# Antibody Fv designs against a bacterial nucleotidyl transferase domain protein

The target is a bacterial polymerase nucleotidyl transferase domain-containing protein.

Target sequence: MTTSHDIRTLIQIIVNKLVAEYAPKQVILFGSYAYGAPGPDSDIDLLIIKETPERFIDRWMAVKRILTGTHPSVPLEAIVLTPDEIEKRLAVGDQFIKEIFNKGEVLYAA

Starting Fv, numbered sequentially along each chain: VH: QVQLVQSGAEVKKPGASVKVSCKAFGYTFTGYPMHWVRQAPGQGLEWVGWINPYDGATNYAQKFQGRVTMTRDTSISTAYMELSRLRSDDTAVYYCARRDTTIKGIAIWGQGTMVTVSS VL: DIQMTQSPSSVSASVGDRVTIACRASENVILQLNWYQQRPGKAPQLLIYAADNLASGVPSRFSGSGSGTDFTLTINSLQPEDFATYYCQQQFSFPLTFGGGTKLEIK

Co-folded model of the target and the binder:
């Protein structure tokens, strides 16, 4: 079981690698490690904000490739959205995105 | 109780350097980036930069690049900001500050350190 | 750098009044917009984060709205302790940047 201190170190390693290899505009932690009570099977949940022409699936594949080997014992879920895609979701009342901004933790800003 | 306590006021001549300290209490110092923000008398707030106390990584506003150095000593939970080649327009109150735990703004501020640069 | 423009630069109002302060970002900051209150001689205090969320201990007479580039802080039924300077601040991109401030004075 990963302690809160250990998970914070792991998250920093992940963020540093994303910054170096993907150059995101911002990275936001959400879910149980940001505002919940994480358990043994909890995911690290990241919203990655990046201005990119890449298709949604290609962004996901790039992040998965970059982060291979960084978190072998902890599941990680990542969502990569452009600022325009976020605004469009907010305009239609996407409560999932709104909650990330209300309760999430900004880990990095470019 | 989370608290940031800064070093005392400084009076410097143009061309000198100043090093302001910020001691952290009541939380895991290495877990949160430390921001530095300044405010000239009668003026608004200006972000100087930040340091990640875990690994010492920094990001400085372009205006201060080459003149500011942010460091920390994790053994005493203290962050430092050093500003060199001081000019009269560097006269300001310098704040260290940290975001709240899960709240996303800068919520925890030191008391401020007045730095006066005069000939 | 993302420029933050506040208006008005000052406003004179009476206890009980409703005051609205505007903030415009030069680029899309989504919801990454905070508001701070600063009383004379004191450090700033976080008032609102993520455009419309009250920070801990902030009275409900304060509210924020907006997304993208245009944001508003509203103070309903002003109290004597609300006479201060207010700053918006974006945290979407480094360098973090503040608006020029709005000084709220008693009429």
């Amino acid at each position: 079981m990963t302690t809160s201190h250990d998970i914070r170190t792991l998250i920093q390693i992940i963020v540093n690698k994303l910054v170096a290899e993907y150059a995101p505009k911002q990275v936001i932690l959400f879910g149980s490690y940001a505002y919940g009570a994480p358990g043994p099977d909890s995911d690290i949940d990241l919203l990655i904000i990046k201005e990119t022409p890449e298709r949604f699936i290609d962004r996901w594949m790039a992040v998965k490739r970059i982060l291979t080997g960084t978190h072998p014992s902890v599941p990680l879920e990542a969502i990569v959205l452009t600022p325009d895609e976020i605004e469009k979701r907010l305009a239609v009342g996407d409560q999932f995105i709104k909650e990330i901004f209300n309760k999430g933790e900004v880990l990095y800003a470019a | 109780q989370v608290q940031l306590v800064q070093s005392g006021a400084e009076v410097k001549k143009p061309g000198a350097s100043v090093k302001v300290s910020c001691k952290a209490f009541g939380y895991t110092f290495t877990g949160y980036p430390m921001h530095w923000v300044r405010q000239a008398p009668g003026q608004g707030l200006e972000w100087v930069g930040w340091i990640n106390p875990y690994d010492g990584a920094t990001n400085y506003a372009q205006k201060f690049q080459g003149r500011v150095t942010m460091t920390r000593d994790t053994s005493i939970s203290t962050a430092y900001m050093e500003l060199s080649r001081l000019r009269s327009d560097d006269t300001a109150v310098y704040y260290c500050a940290r975001r709240d735990t899960t709240i996303k703004g800068i919520a925890i501020w030191g008391q401020g350190t007045m730095v006066t640069v005069s000939s | 750098d993302i420029q933050m423009t506040q208006s008005p630069s000052s406003v004179s109002a009476s206890v009980g009044d409703r005051v609205t302060i505007a903030c415009r970002a030069s680029e899309n900051v989504i919801l990454q917009l905070n508001w701070y209150q600063q009383r004379p001689g004191k450090a700033p205090q976080l008032l609102i984060y993520a455009a419309d969320n009250l920070a801990s201990g902030v009275p409900s007479r304060f509210s924020g709205s907006g997304s993208g580039t245009d944001f508003t802080l509203t103070i309903n039924s002003l109290q004597p302790e609300d006479f201060a300077t207010y700053y918006c601040q974006q945290q979407f991109s480094f360098p973090l940047t503040f608006g020029g401030g709005t000084k709220l004075e008693i009429k």

All structures and changes in binding described here are computational predictions, and none is confirmed by measurement.

## CDR-L2 and the other binding loops

Is it true that N to Y at position 53 of VL would leave binding unaffected? No, binding is predicted to drop. In the starting design, our first baseline, VL N53 sits in CDR-L2, where it rests against target N102 and hydrogen bonds to it. With tyrosine there, the Fv cannot be placed on the target with confidence, so there are no new contacts to inspect. A rigid aromatic ring may be too bulky for a spot occupied by a small amide. The baseline keeps VL N53.

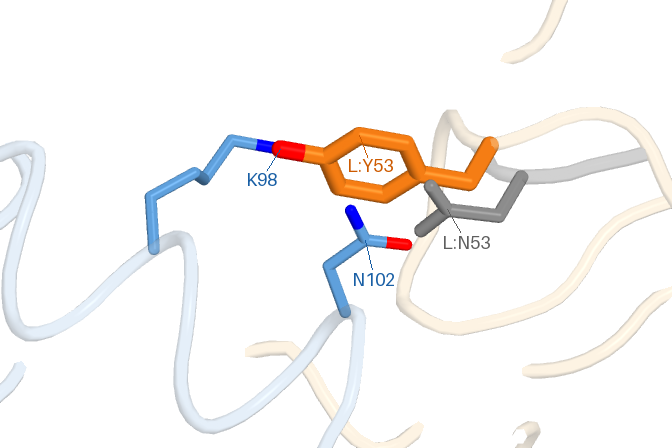
The edit N to Y at VL position 53 is shown near target K98 and N102, with the old side chain gray, the new one orange and the target's residues blue. Here and below, any dashes link polar atoms that lie close in one sampled model; a bond that most other predictions lack is treated as absent in the text.

After L to D at position 31 and N to H at position 53, both in VL, how well does the Fv bind? Less well than before, by prediction. VL L31, in CDR-L1, lies against target L90 and F101, two hydrophobic side chains. This design yields no reliable bound structure, but placing a charged aspartate against that patch is a likely cost. Histidine may also disturb the contact with target N102, and the two effects cannot be separated. Neither edit is kept.

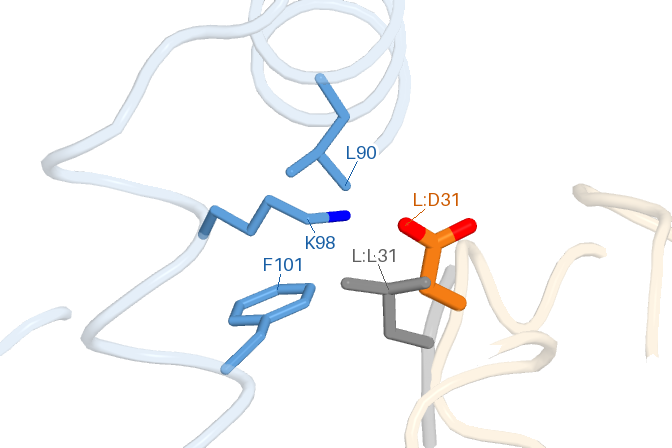
The edit L to D at VL position 31 is shown with target L90, K98 and F101.

Would one anticipate weaker binding than the baseline from I to S at position 103 of VH? No, the prediction is better binding. This CDR-H3 residue makes no lasting contact with the target as either isoleucine or serine. The one new contact is on the other chain, where VL I30 now meets target E87. A small polar residue might suit the loop better than a hydrophobic one with no target partner, but the contacts do not establish a cause. This design becomes the baseline.

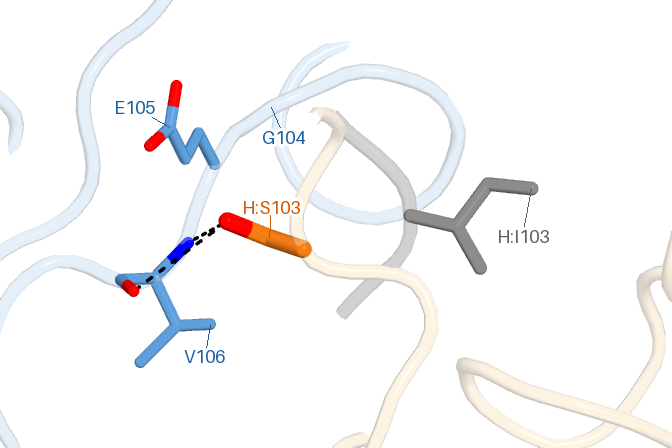
The edit I to S at VH position 103 is shown near target G104, E105 and V106, with the old binder laid onto the new pose.

Should F to W at position 94 of VL be considered a gain for binding? No, it is computed to lose binding. VL F94, in CDR-L3, covers target A109 and A110 at the end of the chain and forms a hydrogen bond with A110, backbone to backbone. Tryptophan preserves all of this and also reaches target Y108, while VL I30 loses its contact with target E87. The larger ring may shift the Fv slightly, so touching more residues locally need not improve the overall fit. VL F94 stays.

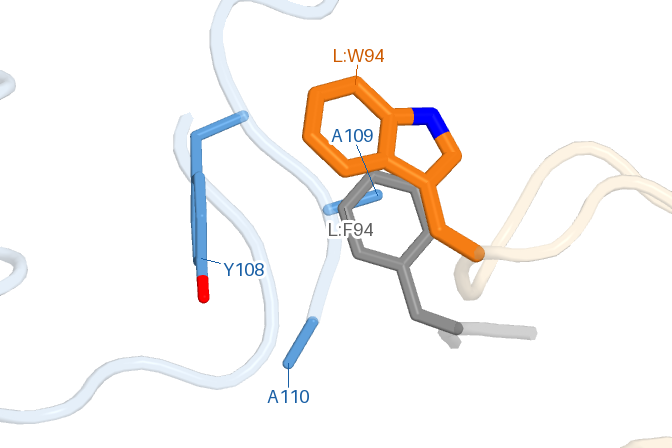
The edit F to W at VL position 94 is shown with target Y108, A109 and A110.

## Around target F101 and N102

Would L to W at position 31 of VL leave binding as it is? No, predicted binding falls sharply. Leucine fits against target L90 and F101, whereas the tryptophan design has no dependable placement on the target. Both residues are hydrophobic, so that property alone is not enough here. The broad double ring probably needs more room than this helical surface offers. The edit is dropped.

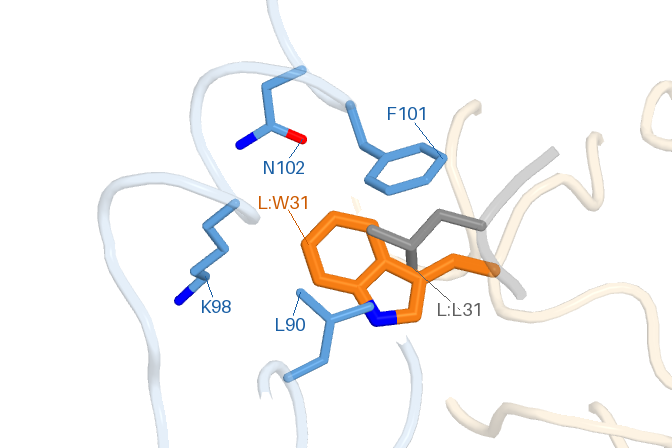
The edit L to W at VL position 31 is shown with target L90, K98, F101 and N102.

How well does the Fv bind after Q to W at position 32 of VL? It is expected to bind far less well. VL Q32 does two jobs in the baseline: it hydrogen bonds to target Q26, and it lies against both Q26 and F101. No trustworthy complex emerges with tryptophan. A reasonable inference is that the ring cannot reproduce the amide's hydrogen bonding and crowds the space between these target residues. The baseline retains VL Q32.

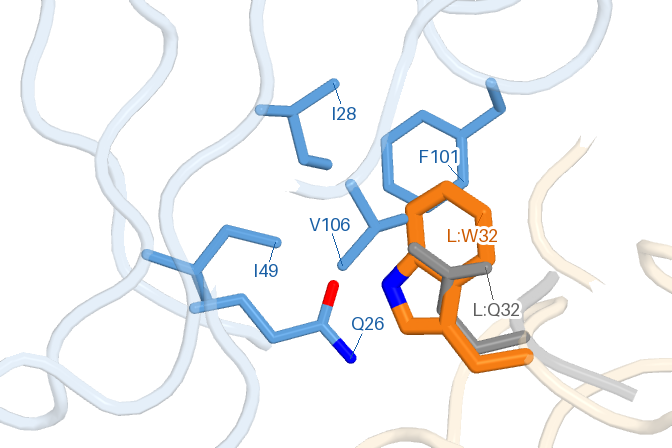
The edit Q to W at VL position 32 is shown with target Q26, I28, I49, F101 and V106.

Would one expect N to Q at position 53 of VL to weaken binding? No, stronger binding is expected. Glutamine stays in contact with target N102, although the hydrogen bond made by asparagine is gone. That bond therefore seems dispensable, but the contacts leave the improvement unexplained. Perhaps a slightly longer, flexible amide settles against the helix more easily than either asparagine or the rigid tyrosine tried earlier. VL Q53 joins VH S103 in the baseline.

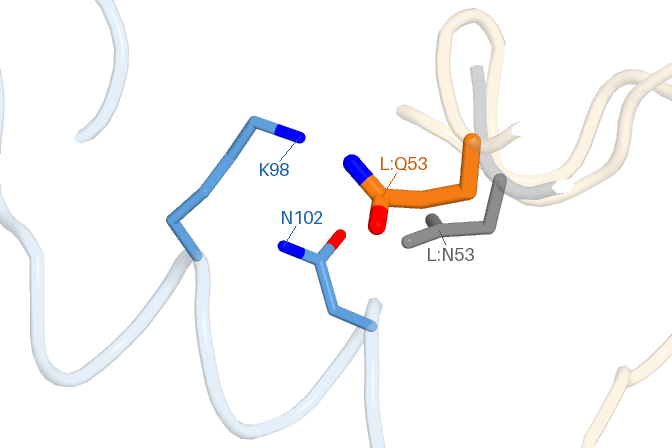
The edit N to Q at VL position 53 is shown with target K98 and N102.

## CDR-L3 and the charged positions in CDR-H3 and CDR-L2

Should F to Y at position 92 with S to V at position 93, both in VL, count as a gain? Yes, the pair is predicted to gain binding. Like phenylalanine, VL Y92 lies against target K25, Q26 and I49 and keeps a backbone hydrogen bond to Q26, but it no longer touches target P83. VL V93 gives up serine's hydrogen bonds to target K25 and the backbone of A110, and instead rests against A110.

Hydrogen bonds at a protein surface compete with water, so trading them for a nonpolar contact can pay off. That is only one possible reading, since neither edit is tried alone. Both are carried forward.

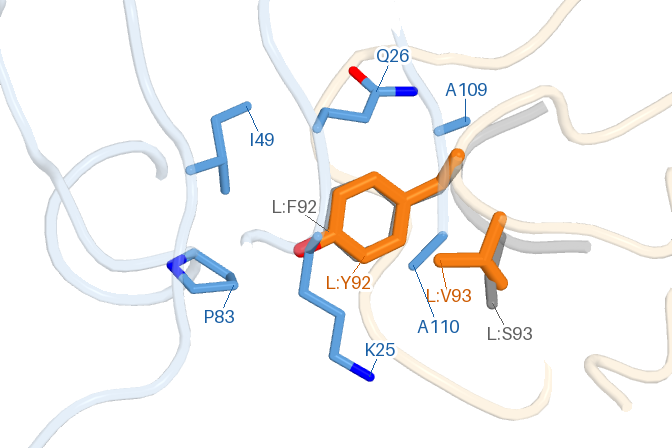
The edits F to Y at VL position 92 and S to V at VL position 93 are shown with target K25, Q26, I49, P83, A109 and A110.

Is binding indifferent to R to H at position 99 of VH together with D to W at position 52 of VL? No, a large drop is predicted. In this baseline VH R99 only grazes target E105, while VL D52 forms a salt bridge with target K98. The edited Fv has no convincing bound arrangement. Replacing the lysine's negative partner with a bulky neutral ring is a plausible cause, though the histidine may contribute too. Both edits are discarded.

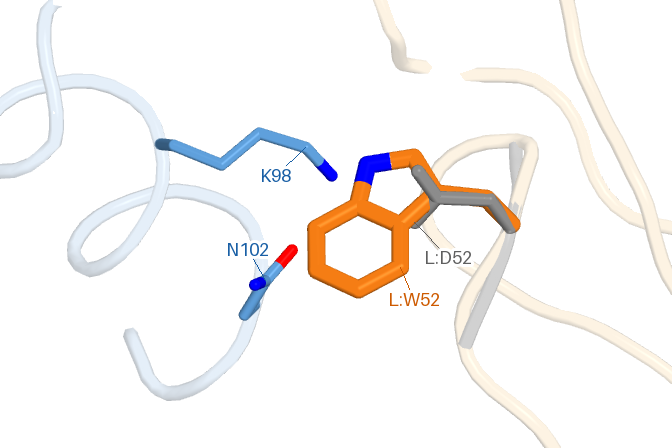
The edit D to W at VL position 52 is shown near target K98 and N102, with the variant laid onto the earlier design's pose.

After R to K at position 99 of VH and F to Y at position 94 of VL, how well does the design bind? Better than before, according to the prediction. VH K99 keeps a positive charge but loses the faint contact with target E105 and finds no steady replacement. VL Y94 preserves the packing and backbone hydrogen bond at target A110, and it adds A109, which phenylalanine no longer touches in this baseline.

Tyrosine may cover the end of the target chain without the extra bulk of tryptophan. Either edit could be responsible for the gain, however, and both enter the baseline.

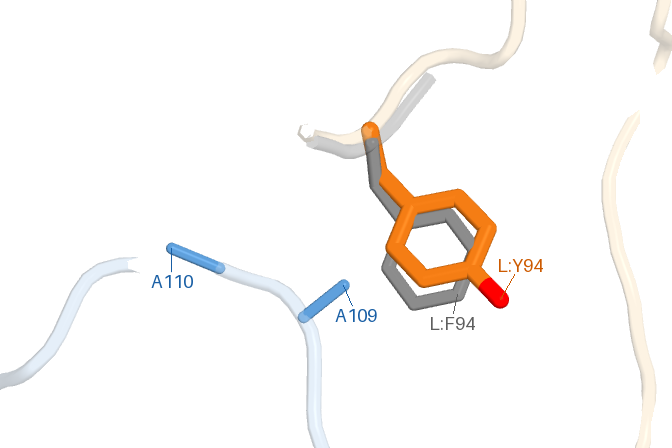
The edit F to Y at VL position 94 is shown with target A109 and A110.

Would one anticipate a loss of binding from Q to L at position 91 of VL? No, comparable binding is predicted. VL Q91 hydrogen bonds to target Q26 through its backbone, and leucine does the same. Elsewhere, VH K104 picks up a contact with target G104. A backbone bond can survive a change of side chain as long as the loop holds its shape, which probably explains the tolerance. With no clear gain, the baseline keeps VL Q91.

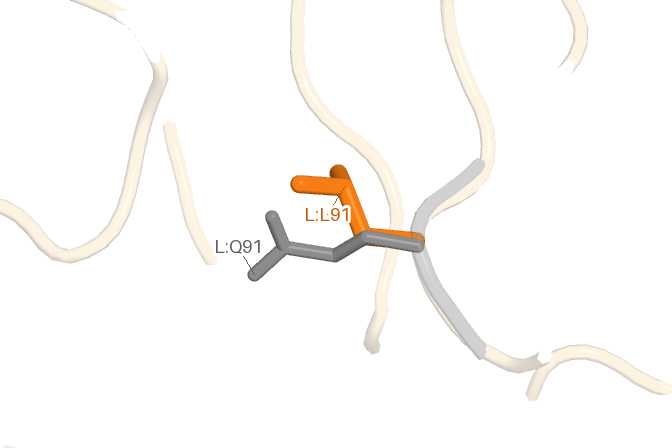
The edit Q to L at VL position 91 is shown, with no target residue close enough to be drawn.

## The light-chain loops around target P83 and L90

Should I to Y at position 30 of VL be regarded as a gain for binding? No, the modelled loss is large. VL I30, in CDR-L1, nestles among target P83, I86, E87 and F101. The tyrosine design cannot be positioned reliably, so its contacts are unknown. This mostly nonpolar site seems to suit a compact branched side chain and may lack room for a long ring tipped with a hydroxyl. VL I30 remains.

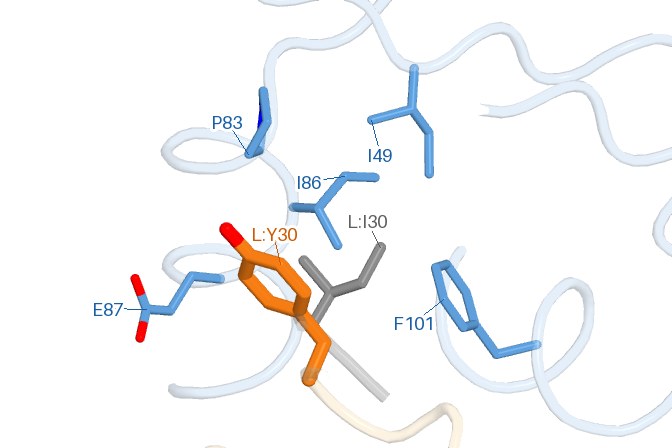
The edit I to Y at VL position 30 is shown with target I49, P83, I86, E87 and F101.

Is it true that Y to L at position 92 of VL would leave binding unaffected? Yes, predicted binding is essentially unchanged. Leucine keeps the contacts with target K25 and Q26, including the backbone hydrogen bond, but does not reach target I49. Nearby, VL I30 gains target I49 and loses E87, while VL N28 now rests against target P83 and hydrogen bonds to D84. These shifts may compensate for the smaller side chain, and an aromatic ring appears optional here. The baseline still carries VL Y92.

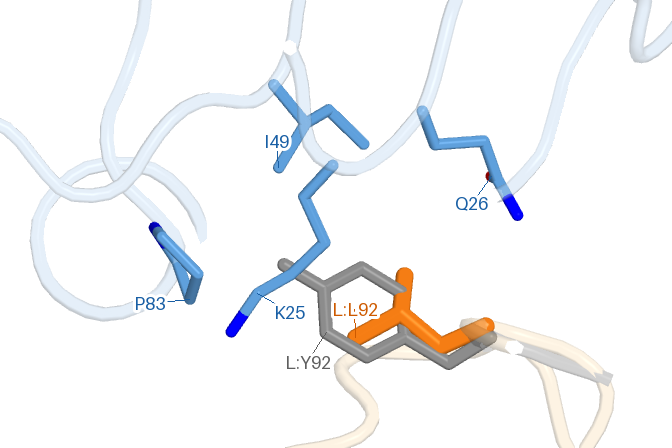
The edit Y to L at VL position 92 is shown with target K25, Q26, I49 and P83.

With N to S at position 28 and Y to F at position 92, both in VL, how well does the Fv bind? The prediction is less well than before. VL N28 hydrogen bonds to the backbone of target P83, whereas serine bonds to target E87. VL F92 makes the same contacts as tyrosine. Elsewhere, VL I30 trades target E87 for I49, and VL V93 loses its contact with target A110.

The shorter serine or the missing ring hydroxyl could alter how the loops sit, but this design cannot tell us which. Neither edit is kept.

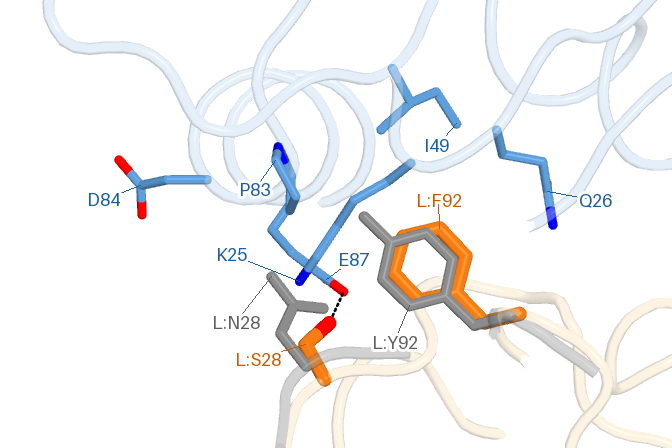
The edits Y to F at VL position 92 and N to S at VL position 28 are shown with target K25, Q26, I49, P83, D84 and E87.

Would one anticipate weaker binding from L to I at position 31 of VL? Yes, weaker binding is predicted. In this baseline leucine touches target L90, K98 and F101, and isoleucine retains only L90 and F101. VL N28 also loses its bond to the backbone of target P83, and VL I30 again exchanges target E87 for I49. Leucine and isoleucine are the same size, but isoleucine branches closer to the backbone. Taken with the aspartate and tryptophan designs, this suggests a site that selects for shape as well as hydrophobicity. VL L31 stays.

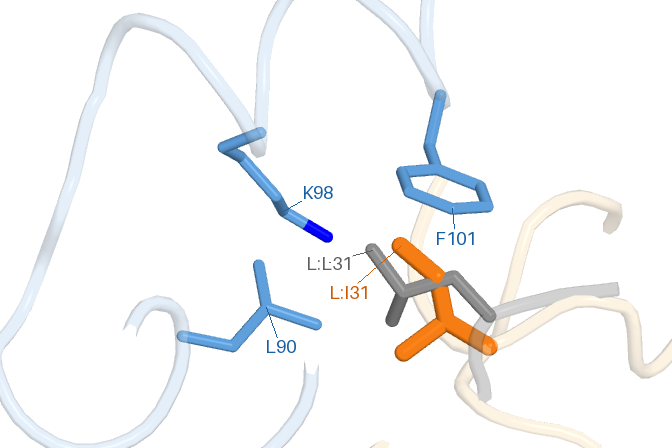
The edit L to I at VL position 31 is shown with target L90, K98 and F101.

## The interface as a whole

The best design overall carries K99 and S103 in VH, and Q53, Y92, V93 and Y94 in VL. It is predicted to bind far better than the starting design, and its interface is modelled with confidence.

Final sequence: VH: QVQLVQSGAEVKKPGASVKVSCKAFGYTFTGYPMHWVRQAPGQGLEWVGWINPYDGATNYAQKFQGRVTMTRDTSISTAYMELSRLRSDDTAVYYCARKDTTSKGIAIWGQGTMVTVSS VL: DIQMTQSPSSVSASVGDRVTIACRASENVILQLNWYQQRPGKAPQLLIYAADQLASGVPSRFSGSGSGTDFTLTINSLQPEDFATYYCQQQYVYPLTFGGGTKLEIK

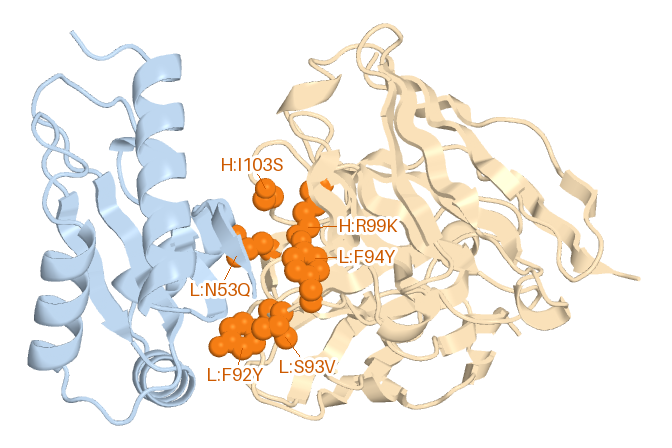
The whole final complex is shown with the target pale blue, the binder pale orange and the side chains that differ from the start as orange spheres.

The predictions favor an interface carried by VL, with a close fit around target F101. That means isoleucine at VL 30 against target P83, I86 and E87, leucine at VL 31 against target L90 and K98, and glutamine at VL 32 bonding to target Q26. Polar contacts surround this center. VL D52 pairs with target K98, VL N28 bonds to the backbone of target P83, and the VL framework residues S67 and G68 bond to target E87, although none of these is tested alone. Beside target N102, VL 53 does best with glutamine.

In CDR-L3, the modelled backbone bonds run from VL 91 and 92 to target Q26 and from VL 94 to target A110. Leucine is tolerated at VL 91 or 92. Tyrosine at VL 92 and valine at VL 93 are favored as a pair, as is tyrosine at VL 94 with lysine at VH 99. Serine is favored at VH 103 even without a steady target contact.

The predictions argue against large aromatic residues at VL 30, 31 and 32 above all, and also against isoleucine at VL 31, tyrosine at VL 53 and tryptophan at VL 94. Less certainly, because the evidence comes from paired edits, they discourage putting a negative charge at VL 31, removing the one at VL 52, or shortening VL N28 to serine.